# Antibody variants against an excisionase family DNA binding protein

The target is an excisionase family DNA binding domain protein from Actinomycetes, or possibly one domain of it.

Target sequence: MTIAHPNTAQRPGDPRAAAPRQAERLMTPGQVAALFNVNPKTVTRWAGAGLLGSVRTPGGHRRFRASEVFALLNQNTTQ

Starting antibody Fv, numbered sequentially along each chain: VH: QVQLVQSGAEVKKPGASVKVSCKAFGYTSIHDAIHWVRQAPGQGLEWVGWISLLEGYPNYAQKFQGRVTMTRDTSISTAYMELSRLRSDDTAVYYCARKRRGNPYLDIWGQGTMVTVSS VL: DIQMTQSPSSVSASVGDRVTIACRASESVLFLLNWYQQRPGKAPQLLIYAASRLQSGVPSRFSGSGSGTDFTLTINSLQPEDFATYYCQQALDFPRTFGGGTKLEIK

Every structure here is a computed model, and every binding outcome is a prediction rather than a measurement.

Step 1. Heavy-chain K99T+G102N changes a lysine that hydrogen-bonds to target A34, L35 and N37, and a glycine whose backbone bonds to target L35. Predicted binding stays about level, so neither substitution is kept. T99 holds only target N37, while N102 adds contact with target F36, L73 and N76 in a shifted pose. The losses and gains may cancel.

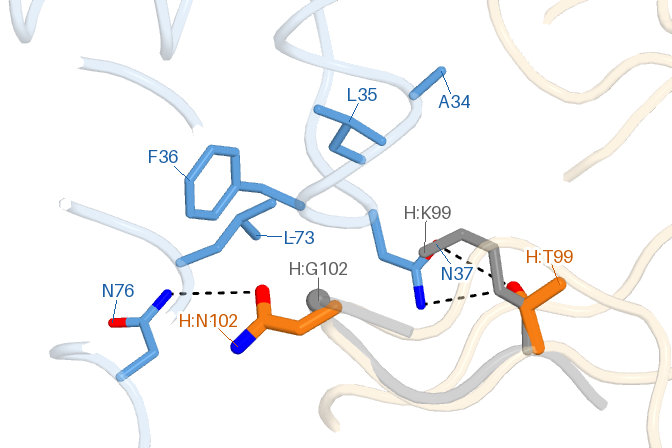
Heavy-chain K99T+G102N near target A34 through N37, with old side chains gray, new ones orange and target residues blue. The close-ups each come from a single predicted structure, whose polar contacts are dashed; only those that persist from model to model count as bonds in the text.

Step 2. Light-chain F94E replaces a ring resting on target A34. In the model it seems to help binding, and it is carried forward. E94 only grazes that alanine, so the contacts don't explain the gain.

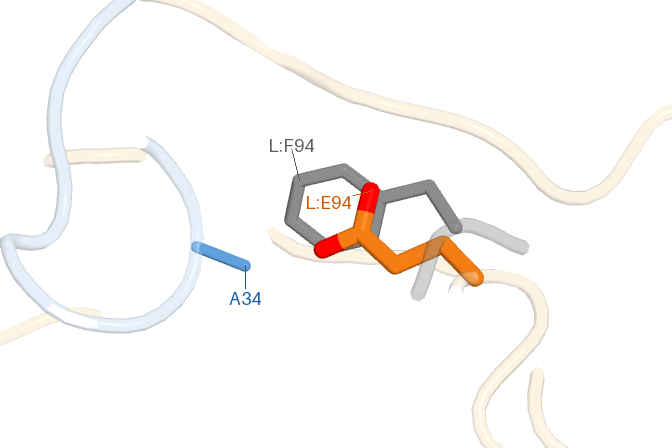
Light-chain F94E beside target A34.

Step 3. Heavy-chain S52H + light-chain R53M changes a serine that brushes target N37 and an arginine with no consistent contact. The predicted verdict is a large loss, and both are dropped. The model cannot place the antibody reliably. Histidine might crowd target N37, but either substitution could be responsible.

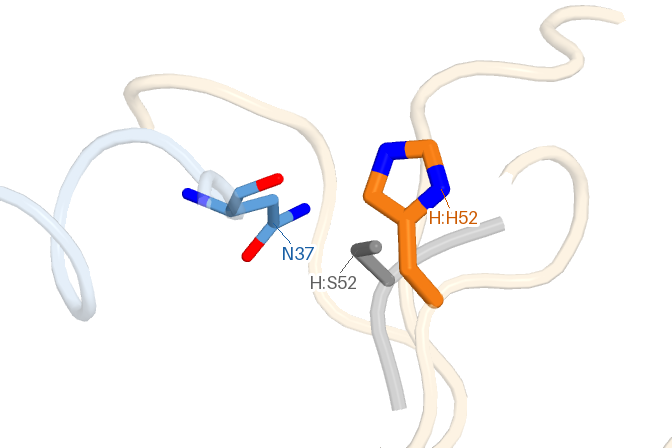
Heavy-chain S52H beside target N37.

Step 4. Let's talk about light-chain L92Y, where the leucine lies against target Q31. It is expected to hurt binding, so leucine stays. The tyrosine only skims target L26, M27 and Q31, the pose shifts, and heavy-chain W50 loses target V38. The hydroxyl-bearing ring may fit poorly here.

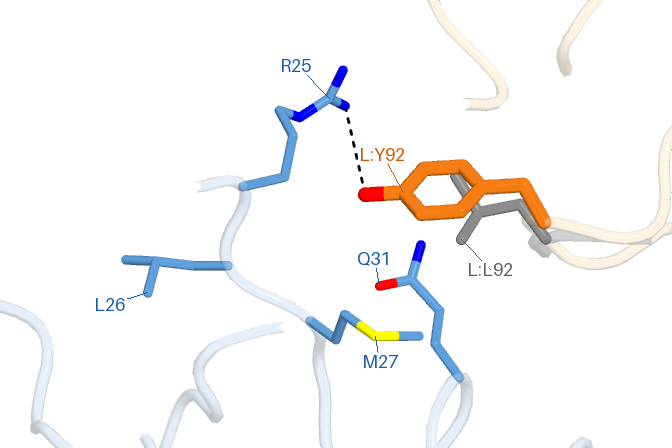
Light-chain L92Y with target R25, L26, M27 and Q31.

Step 5. Heavy-chain Y57W + light-chain L32I alters a tyrosine lying on target N39 and P40 and a leucine touching target F70. Against the best design so far, the pair is predicted to make a poorer binder and is set aside. Both new residues keep the old partners, so the contacts leave the loss unexplained.

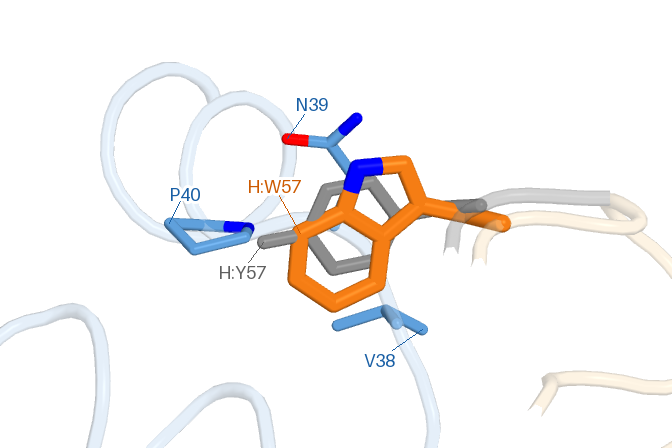
Heavy-chain Y57W with target V38, N39 and P40.

Step 6. Heavy-chain Y57A+R101Y changes that same tyrosine and an arginine resting on target F36. Predicted binding drops sharply, and neither is kept. Y101 still meets target F36, but A57 has no lasting contact and heavy-chain W50 loses target V38. Uncovering this target loop is a plausible cause, though the step doesn't separate the substitutions.

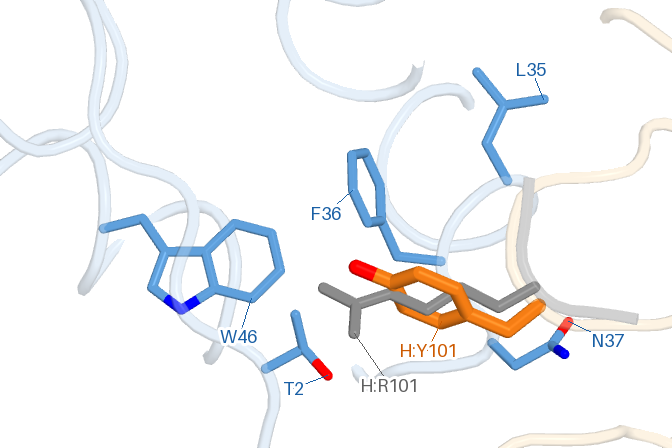
Heavy-chain R101Y with target L35, F36, N37 and W46.

Step 7. Light-chain L92T puts a small polar residue in place of the leucine on target Q31. This seems to hurt modelled binding, so leucine remains. A backbone hydrogen bond to target Q31 replaces the packing, suggesting that the bond is worth less than a larger nonpolar side chain.

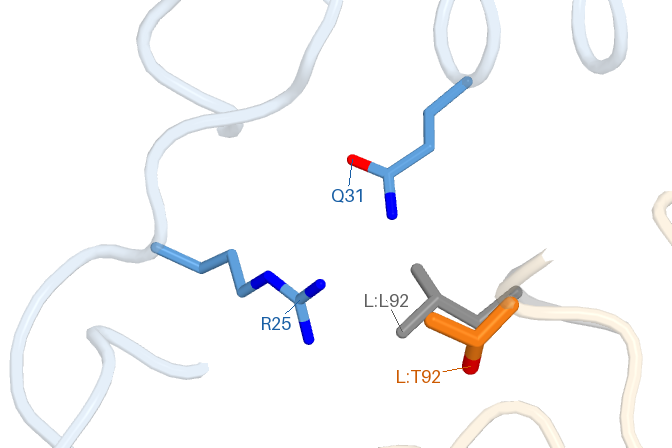
Light-chain L92T near target R25 and Q31, with the old binder laid onto the new pose.

Step 8. Heavy-chain G102L + light-chain F31E changes the glycine bonded to the backbone of target L35 and a ring touching target F70. The computed verdict is a gain, and both join the best design so far. In a shifted pose, L102 keeps the backbone bond and reaches target F36, L73 and N76. E31 still touches target F70 and forms a salt bridge with target R25, while heavy-chain R101 gains a bond to the backbone of target F36. Covering a largely nonpolar patch and pairing opposite charges could both help, but neither can take sole credit.

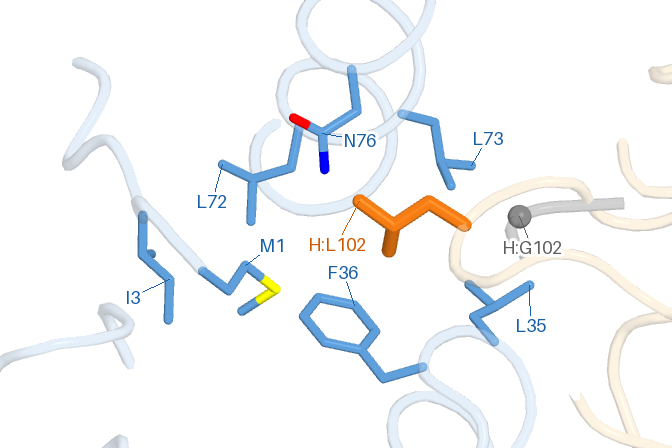
Heavy-chain G102L with target L35, F36, L72, L73 and N76.

Step 9. Consider light-chain L92F, where the leucine now touches target M27 and Q31. It hardly changes predicted binding and is not adopted. F92 keeps both partners and adds target R25, while light-chain L30 loses target M27. There seems to be room for a nonpolar ring, although the surrounding design has changed since tyrosine was tried.

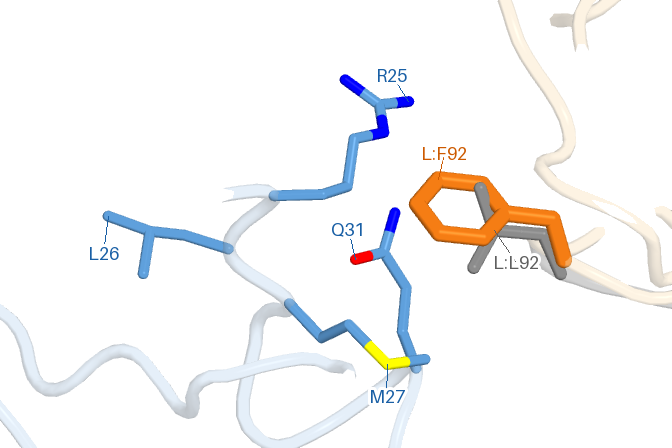
Light-chain L92F with target R25, L26, M27 and Q31.

Step 10. Heavy-chain Y57I + light-chain R96Y replaces the tyrosine on target N39 and P40 and an arginine grazing target A34 and L35. Against the best design so far, the pair is predicted to leave binding about unchanged, and is not kept. I57 only brushes target N39, and Y96 target A34. New contacts elsewhere, including heavy-chain W50 on target A34, may offset the lost packing.

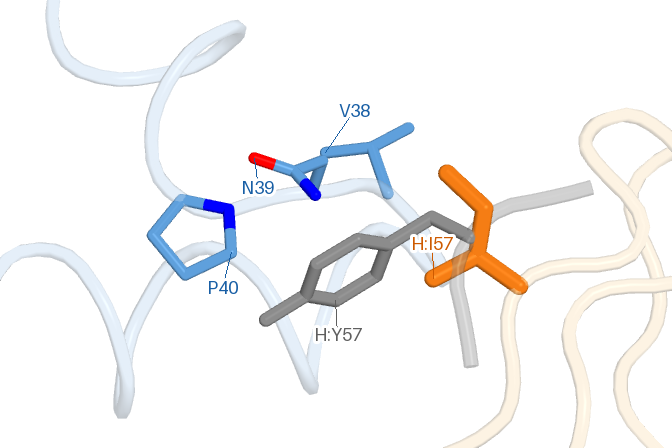
Heavy-chain Y57I with target V38, N39 and P40.

Step 11. Light-chain R96F changes only that arginine near target A34 and L35. Expected binding stays about level, so arginine remains. F96 settles against target A34, but light-chain L30 and L92 both lose target M27, which looks like an even trade.

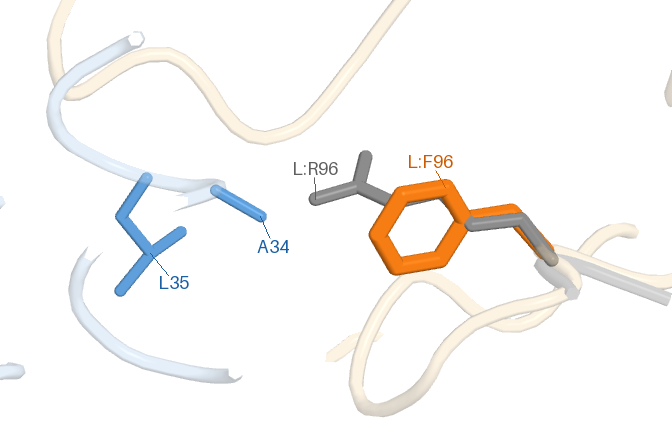
Light-chain R96F with target A34 and L35.

Step 12. Heavy-chain Y105G removes a ring that has no regular contact with the target. It seems to help predicted binding and is carried forward. Glycine makes no lasting contact either, but heavy-chain L102 moves from target L73 to L72. The effect may be indirect, with the smaller, more flexible residue letting the CDR-H3 loop settle differently.

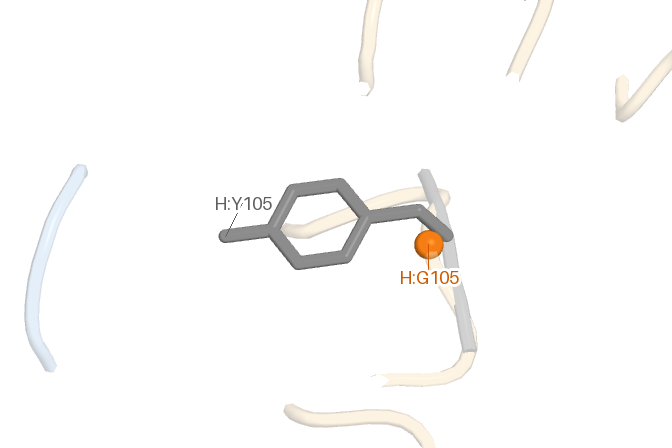
Heavy-chain Y105G, with no target residue close enough to be drawn.

Step 13. Heavy-chain A33Q + light-chain L30Q changes an alanine against target N37 and a leucine touching target R25, M27 and F70. The predicted verdict is a large loss, and both are discarded. No reliable binding arrangement emerges. Glutamine could be too bulky at the first site, too polar at the second, or both.

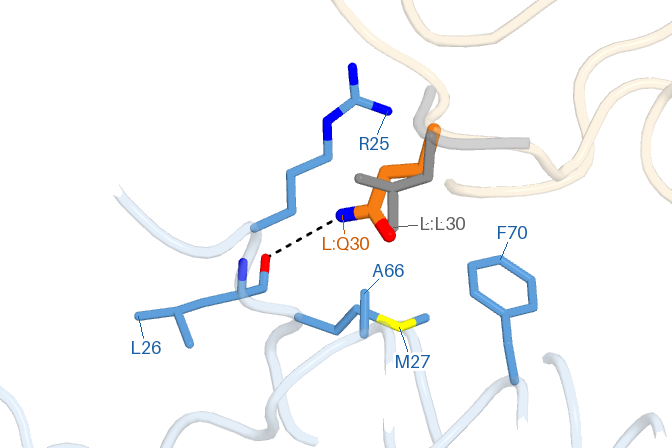
Light-chain L30Q with target R25, M27, A66 and F70.

Step 14. Let's look at heavy-chain R101Y alone, where the arginine lies on target F36 and bonds to its backbone. It makes little difference to modelled binding, so arginine stays. Y101 loses that bond but touches target F36 and A4, and its backbone bonds to target N76. This tolerance points toward Y57A as the problem in step 6, though that was an earlier design.

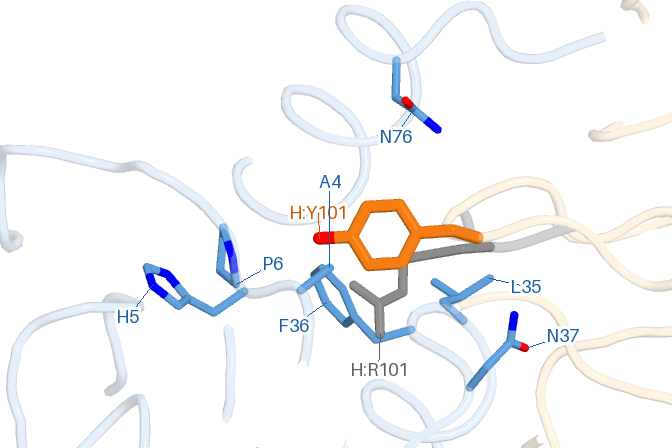
Heavy-chain R101Y with target A4, F36 and N76.

Step 15. Light-chain Y49N replaces a framework tyrosine that just reaches target T77. Against the best design so far, it is predicted to give much the same binder and is not kept. N49 has no consistent contact, suggesting that the original one contributes little.

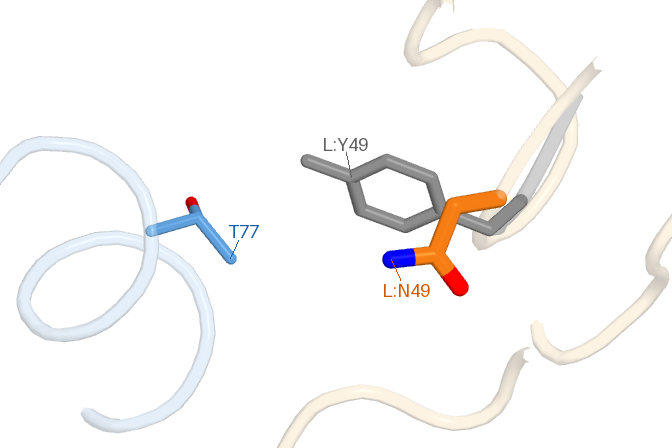
Light-chain Y49N beside target T77.

Step 16. Heavy-chain H31S+R100Y changes a histidine whose backbone bonds to target N37 and an arginine skimming target L35, N37 and Q79. Predicted binding drops, and the pair is left out. S31 preserves the bond, and Y100 grazes target N37 and N76. However, heavy-chain K99 loses its bond to target A34, and heavy-chain L102 loses both its bond to target L35 and its contact with target L72. A disturbed CDR-H3 may explain the loss, though neither substitution is tested alone.

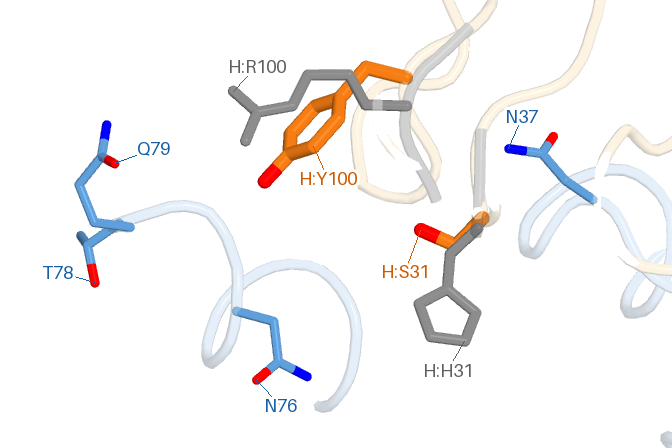
Heavy-chain H31S+R100Y with target N37, N76, T78 and Q79.

The best design overall carries heavy-chain G102L+Y105G and light-chain F31E+F94E. It is predicted to bind far better than the start, with a confidently modelled interface.

Final sequence: VH: QVQLVQSGAEVKKPGASVKVSCKAFGYTSIHDAIHWVRQAPGQGLEWVGWISLLEGYPNYAQKFQGRVTMTRDTSISTAYMELSRLRSDDTAVYYCARKRRLNPGLDIWGQGTMVTVSS VL: DIQMTQSPSSVSASVGDRVTIACRASESVLELLNWYQQRPGKAPQLLIYAASRLQSGVPSRFSGSGSGTDFTLTINSLQPEDFATYYCQQALDEPRTFGGGTKLEIK

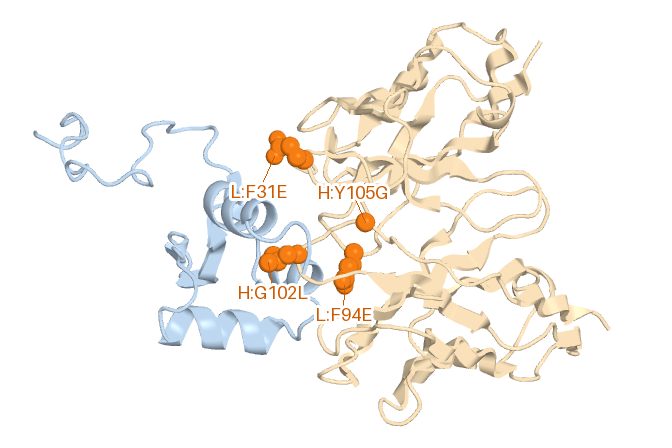
The whole final complex, with the target pale blue, the binder pale orange and side chains that differ from the start as orange spheres.

The predictions favor a heavy chain that grips target A34 through P40. Target N37 is central, meeting the backbone of heavy-chain H31, the small A33, the aromatic W50 and the long K99, which also hydrogen-bonds to the target backbone. Heavy-chain E55 supplies polar bonds to target N39 and T42, and the ring of heavy-chain Y57 covers target N39 and P40, though isoleucine is tolerated in one pairing. Target F36 accepts arginine or tyrosine at heavy-chain 101. The favored loop also has a nonpolar leucine at 102, reaching target F36 and L72, and glycine at 105.

On the light chain, the predictions favor leucines at 30 and 32 around target F70, an acidic residue at 31 facing target R25, leucine or phenylalanine at 92 against target Q31, and glutamate over phenylalanine at 94. They argue against tyrosine or threonine at light-chain 92. With less certainty, since these substitutions come in pairs, they also discourage added bulk at heavy-chain 33 or 52, alanine or tryptophan at heavy-chain 57, and changes that loosen CDR-H3's hydrogen bonds to the target backbone.